# Nanobody variants against an ArnR1-like winged helix-turn-helix protein

The target was an ArnR1-like winged helix-turn-helix domain-containing protein from the TACK group.

Target sequence, possibly a single domain: MTLLKSHIRILKELVNKGEKGVTASKLVSKREYRVKVIKFLESEGLVKVSYSGGGMRVYATERAKKLLERIEKERPELLVNS

Starting nanobody sequence, numbered sequentially: QVQLQESGGGLVQPGGSLRLSCIASGRTSSTSFYGWFRQVPGKERTFVSGIGVSGGNTYYVNSVKGRFTISRDRAKNTVYLQMNSLKPEDTAVYYCAARLSPSLATYWGQGTQVTVSS

This is the structural model for those sequences.
């Protein structure tokens, strides 16, 4: 599995928001990229998506939390935003 | 909020040495990682070196291994980057970063210029 900087940023934000999740439009502002990026992360088991109230809301999975913990130990610089 | 203040940059000849300092202040108790990054005009900031707060593990990009040493004085809440055997390609603005846990929020200093030129 190869992750882009944008994928790590999204996962960081989702883990930070916890059970509240984040609306998809806040994670990725451009609609074309939004669907592609979220679909990729969902296919890798890193996010779950909920549809209610008139929007798509995204949550980090346990797999995403474990991935970020491993990155913290091995490559913590990747968790630093520029 | 964490505030970071870098110092120690300057002009040095190839082969010379500089020591950068980063003083952290404010609400530093949640900081889990301090890093040094550098930026050349027109390019993204790139990682140089980092130090974990809890375990004290150090991290280096390959191009600086053996030449740069990161360290931390917990009592002074200060992170240092000892830069030896400096090369022209080390010329950049060097930024200190603090990353918090669990929030993963990141705070940056204003940067300090390092120029390596004959």

All structures and binding effects were computed from modelled interfaces, not measured.

## F33→Y and Y59→D

Combining F33→Y in CDR1 with Y59→D in CDR2 was predicted to weaken binding greatly. In the starting nanobody, F33 lay against target P76, E77 and V80, while Y59 touched target P76 and hydrogen-bonded to the K73 backbone. The mutant could not be placed reliably, perhaps because both changes added polarity around a largely nonpolar patch. The starting design remained the parent sequence.

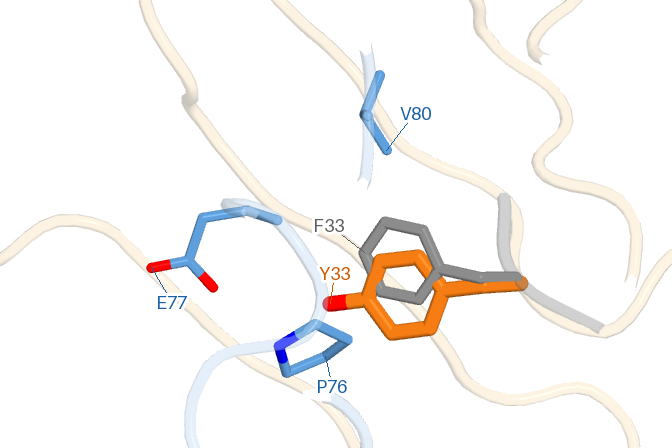
F33→Y overlaid on the parent pose, with the old side chain in gray, the new one in orange and target P76, E77 and V80 in blue. Here and below, any dashes link polar atoms that lie close in one sampled model; a bond that most other predictions lack is treated as absent in the text.

## R99→A and P102→F

The CDR3 changes R99→A and P102→F were computed to be highly unfavorable. R99 had formed a salt bridge with target E72, a hydrogen bond to the P76 backbone and contacts with L79 and V80, whereas P102 had no stable partner. No dependable binding mode emerged, plausibly because alanine has neither the charge nor the reach of arginine.

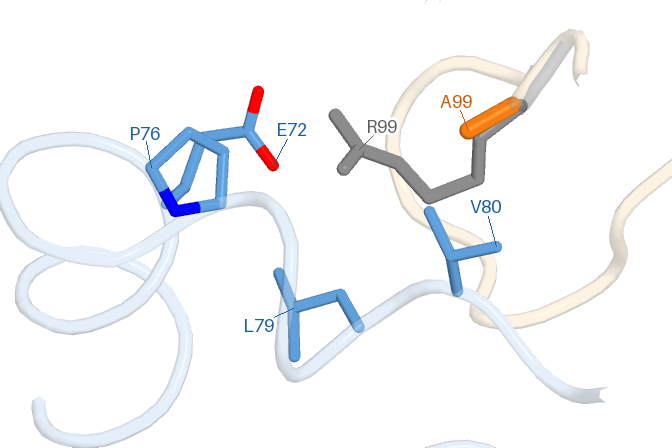
R99→A superimposed on the parent pose, with target E72, P76, L79 and V80.

## F33→V and R99→N

With F33→V and R99→N, predicted binding was far weaker, and the arrangement of the complex was uncertain. Both original side chains had contacted target P76 and V80. Their shorter replacements probably left this surface poorly covered, and neutral asparagine could not preserve the salt bridge to target E72.

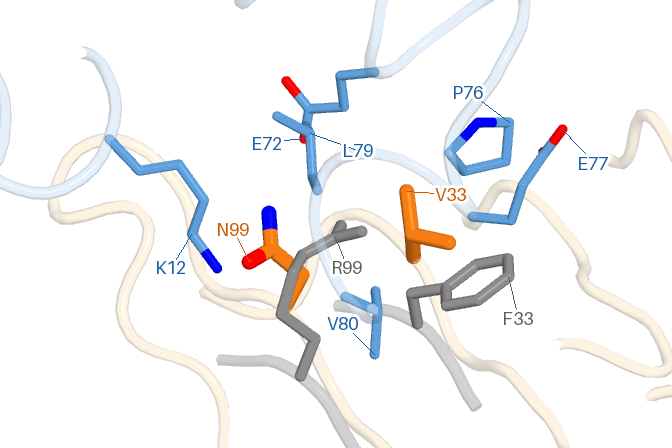
R99→N and F33→V with target K12, E72, P76, E77, L79 and V80.

## F33→I, A97→I and S103→G

The modelled interface deteriorated sharply with F33→I, A97→I and S103→G. In the parent CDR3, A97 had only grazed target V80, and S103 target N16. Loss of the F33 ring, crowding at position 97 or a more flexible loop could each have contributed, but the mutant gave no trustworthy geometry to distinguish them.

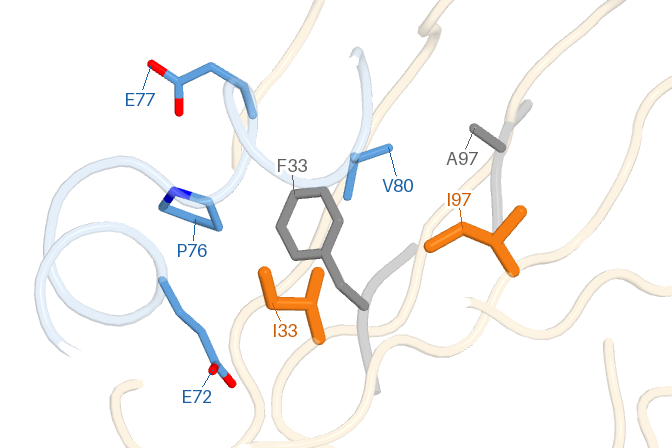
F33→I and A97→I with target E72, P76, E77 and V80.

## Y59→I and R99→Q

The mutant carrying Y59→I and R99→Q was expected to be a much weaker binder, and its position on the target was unresolved. Isoleucine removed the aromatic ring beside target P76. Glutamine could still donate hydrogen bonds, but it lacked the positive charge that had complemented target E72.

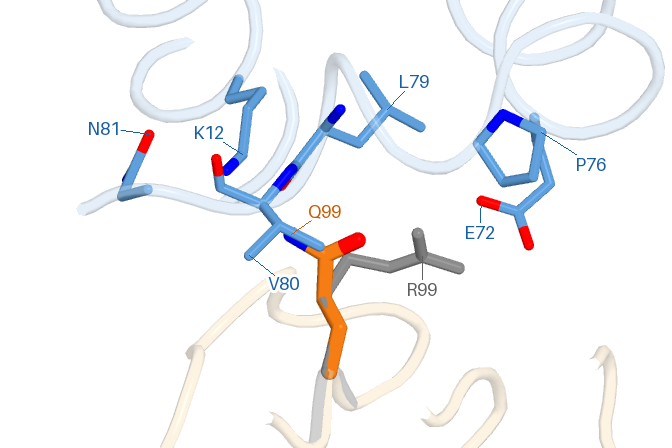
R99→Q laid onto the parent pose, with target residues including E72, P76, L79 and V80.

## F33→V and S103→Y

Pairing F33→V with S103→Y was predicted to weaken binding severely. Even with R99 intact, no convincing complex formed. Valine may have been too small to span target P76, E77 and V80 as phenylalanine had, although a bulky tyrosine near target N16 could also have interfered.

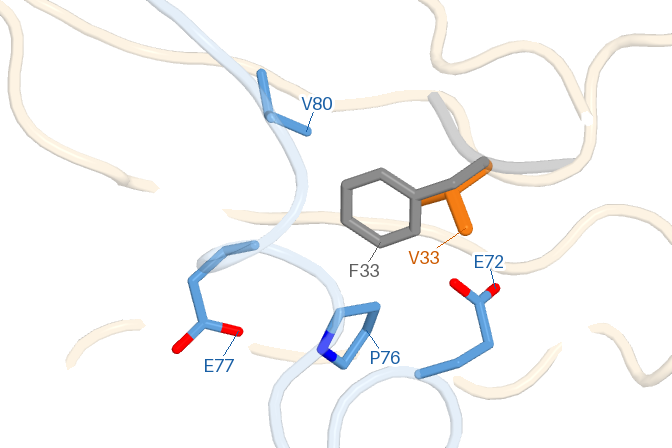
F33→V overlaid on the parent pose, with target E72, P76, E77 and V80.

## F33→P, R99→K and P102→L

Together, F33→P, R99→K and P102→L were computed to be strongly unfavorable, leaving the new contacts undefined. Lysine kept a charge suited to target E72 but lacked the flat, extended hydrogen-bonding group of arginine. That exchange could not be judged alone, because the F33 ring was also lost and the proline changes may have reshaped both loops.

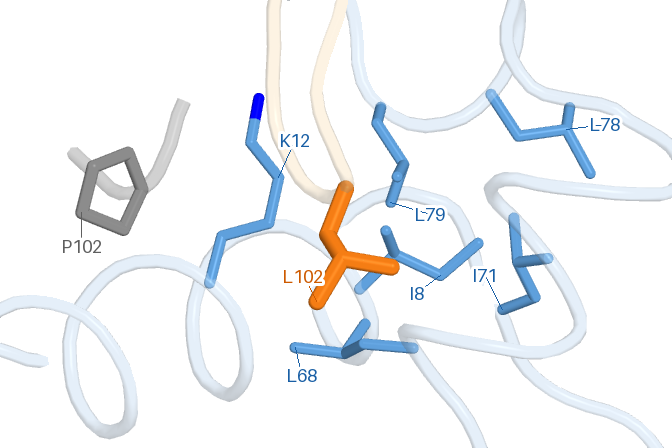
P102→L superimposed on the parent pose, with target I8, K12, L68, I71, L78 and L79.

## Y59→E and L104→I

Predicted binding was much weaker after Y59→E and L104→I, and the nanobody had no well-defined orientation. Glutamate replaced the ring on target P76 with a negative charge, possibly repelled by nearby target E74 and E77. Isoleucine also altered the branching of a CDR3 side chain that had rested on target K12.

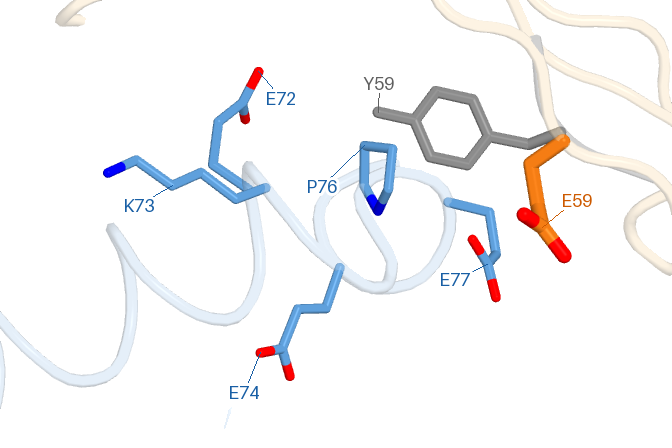
Y59→E laid onto the parent pose, with target E72, K73, E74, P76 and E77.

## P102→Q and T106→E

The modelled interface improved with P102→Q and T106→E in CDR3. Whereas T106 had only brushed target L79, V80 and N81, the longer E106 packed against V80 and hydrogen-bonded to the N81 backbone. Q102, like the proline, made no persistent contact.

Elsewhere, binder W108 lost its hydrogen bond to that backbone, while binder F37 gained contact with target N81 and binder L104 with target N16. The contacts suggested a contribution from the glutamate, although it was not tested alone. Both changes entered the parent sequence.

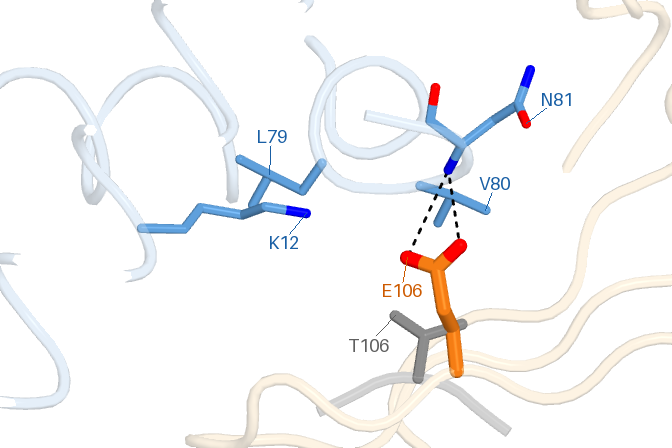
T106→E with target K12, L79, V80 and N81.

## F33→K and R99→Y

Relative to the new parent sequence, F33→K with R99→Y was computed to be very unfavorable, and no reliable complex was obtained. Lysine put a flexible, charged group where a ring had covered target P76 and V80. Tyrosine offered a packing surface but could not replace the ion pair with target E72.

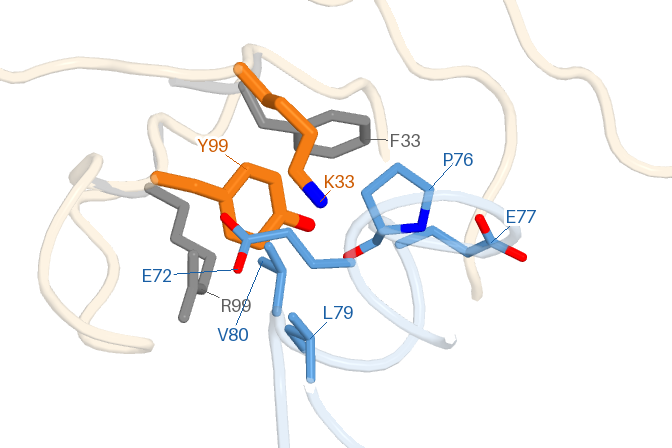
F33→K and R99→Y overlaid on the parent pose, with target E72, P76, E77, L79 and V80.

## G52→K and L104→Y

G52→K in CDR2 and L104→Y in CDR3 were predicted to strengthen binding. Glycine had made no lasting contact, but K52 lay against target P76 and hydrogen-bonded to the backbone of E72 and K73, whose carbonyls are natural partners for a lysine amino group.

At position 104, leucine had touched target K12, E13 and N16. Tyrosine kept K12 and reached the hydrophobic target residues L68 and L79, probably burying more nonpolar surface. Either change could have accounted for the gain, and both were carried forward.

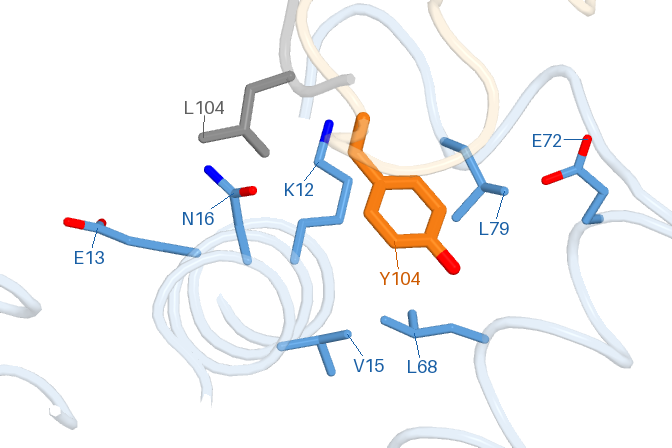
L104→Y with target K12, E13, V15, N16, L68, E72 and L79.

## K52→W and Y59→L

The K52→W and Y59→L mutant was expected to be a far weaker binder than the parent sequence. Both original residues had rested on target P76, and their replacements could not be located with confidence. Tryptophan probably could not reproduce the lysine's hydrogen bonds to the target backbone, while leucine offered less flat surface than tyrosine.

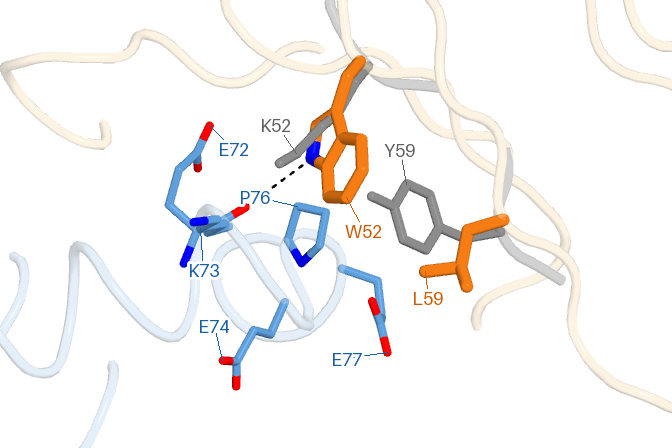
K52→W and Y59→L with target E72, K73, E74, P76 and E77.

## K52→S, S103→N and Y104→L

Predicted binding was weaker with K52→S, S103→N and Y104→L. The short S52 lost the lysine's contacts with target E72, K73 and P76, and N103 found no regular partner. L104 touched target K12 and E13 but no longer reached L68 or L79. These losses were consistent with a need for reach at positions 52 and 104, and the parent sequence was kept.

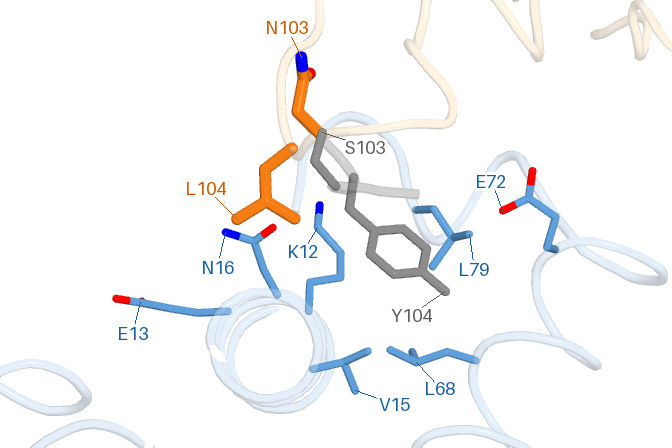
Y104→L and S103→N with target residues including K12, E13, N16, L68 and L79.

## F33→G, Y59→V and S103→H

With F33→G, Y59→V and S103→H, the modelled interface deteriorated drastically and no clear binding mode remained. Glycine and valine removed the aromatic rings that had flanked target P76, a likely source of the decline. The effect of histidine near target N16 could not be separated from theirs.

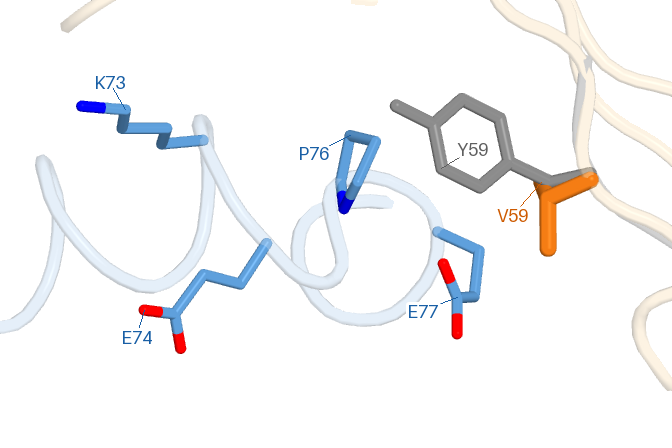
Y59→V superimposed on the parent pose, with target K73, E74, P76 and E77.

## S32→A, G55→D and S103→A

The combination of S32→A in CDR1, G55→D in CDR2 and S103→A in CDR3 was computed to be favorable. S103 had made only marginal contact with target N16, whereas A103 hydrogen-bonded to it through the binder backbone, suggesting that the loop sat slightly differently.

However, A32 gave up the serine's hydrogen bond to target E72 and only skimmed that residue, and position 55 had no consistent contact before or after. The contacts therefore explained the gain only in part. All three changes joined the parent sequence.

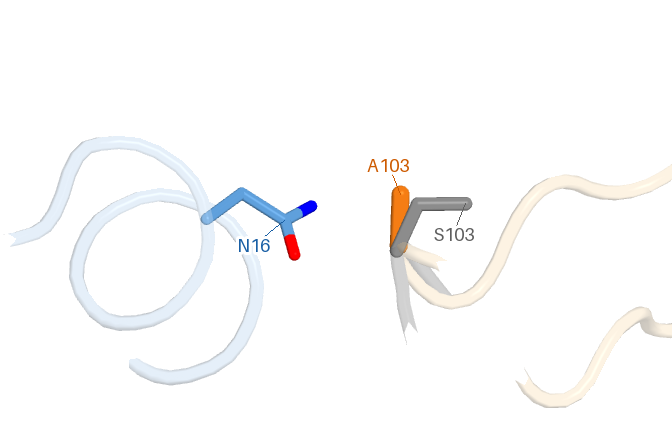
S103→A with target N16.

## Y59→F and Y104→F

Y59→F and Y104→F left predicted binding essentially unchanged. F59 still lay on target P76, and F104 on target K12, L68 and L79, although binder K52 lost its hydrogen bond to the target K73 backbone. The rings thus appeared to matter more than their hydroxyl groups. The parent sequence retained both tyrosines.

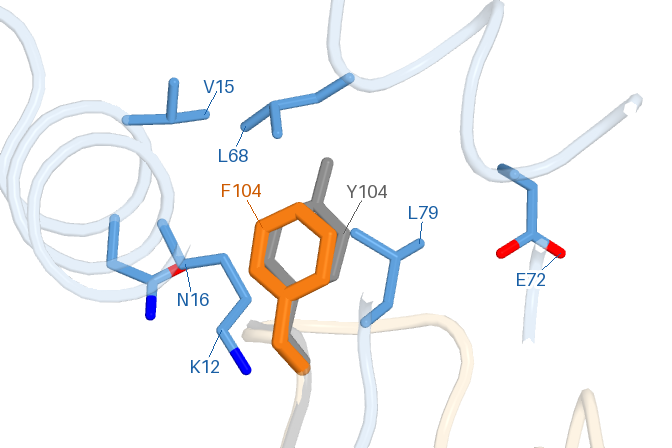
Y104→F with target K12, V15, N16, L68, E72 and L79.

## K52→W, A97→D and R99→N

Introducing K52→W, A97→D and R99→N was predicted to weaken binding greatly, and the mutant had no credible placement. The changes removed the positive side chains that had engaged target E72 and added an acid beside the nonpolar target V80. Both effects probably made the surfaces less compatible.

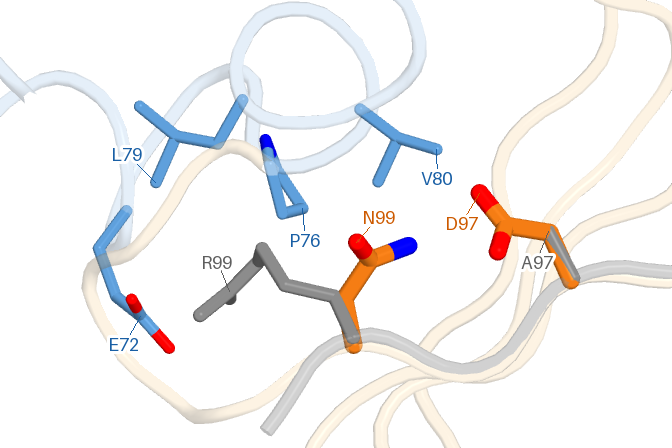
R99→N and A97→D laid onto the parent pose, with target E72, P76, L79 and V80.

## K52→Y, A103→S and Y104→M

The mutant with K52→Y, A103→S and Y104→M was expected to be a much weaker binder and was not carried forward. It lacked the amino group that had bonded to the target E72 and K73 backbone and the ring that had covered target L68 and L79. Restoring serine may also have disturbed the bond to target N16, but the complex was too uncertain to tell.

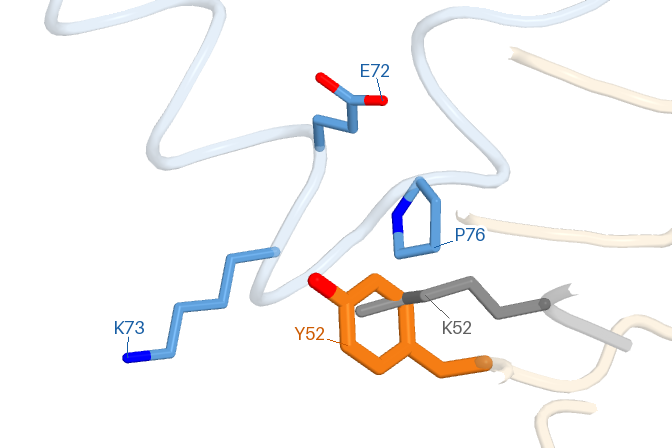
K52→Y overlaid on the parent pose, with target E72, K73 and P76.

## Final design and interface preferences

The best design combined S32→A, G52→K, G55→D, P102→Q, S103→A, L104→Y and T106→E. Its interface was modelled with confidence, and its predicted binding was far stronger than that of the starting nanobody.

Final sequence: QVQLQESGGGLVQPGGSLRLSCIASGRTSSTAFYGWFRQVPGKERTFVSGIKVSDGNTYYVNSVKGRFTISRDRAKNTVYLQMNSLKPEDTAVYYCAARLSQAYAEYWGQGTQVTVSS

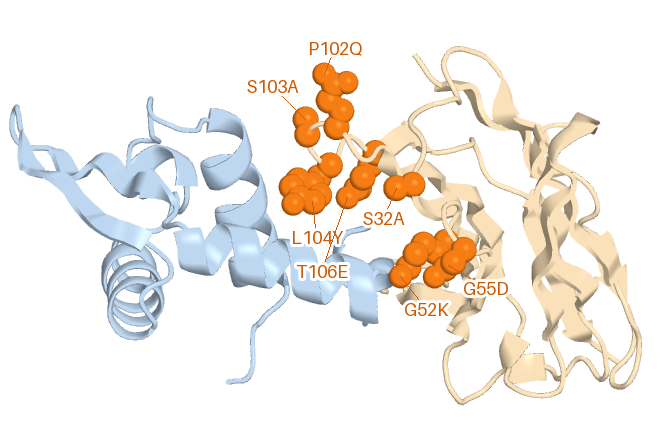
The final complex, with the target in pale blue, the binder in pale orange and side chains that differ from the start as orange spheres.

The predictions favored aromatic packing around the target stretch from P76 to N81. Binder F33 covered target P76, E77 and V80, and binder Y59 also rested on P76. Framework residues, which were never varied, completed this surface: F47 met target E77, while F37 and W108 met target V80 and N81. In addition, binder R45 hydrogen-bonded to target N81, and binder E44 formed a salt bridge with target K5.

Around this core, the predictions favored long, charged side chains that combined packing with polar bonds. Binder R99 paired with target E72, and K52 reached the target backbone at E72 and K73. Binder E106 bonded to the target N81 backbone and, in the final model, formed a salt bridge with target K12. An aromatic ring at binder position 104 suited target K12, L68 and L79, with phenylalanine serving about as well as tyrosine there and at position 59. Alanine at position 103 accompanied a backbone hydrogen bond to target N16.

The predictions argued against replacing binder F33 or R99, even conservatively, against nonaromatic residues at positions 59 and 104, and against exchanging K52 for serine or a bulky aromatic. Because every mutant carried several changes, these preferences remained inferences from combinations.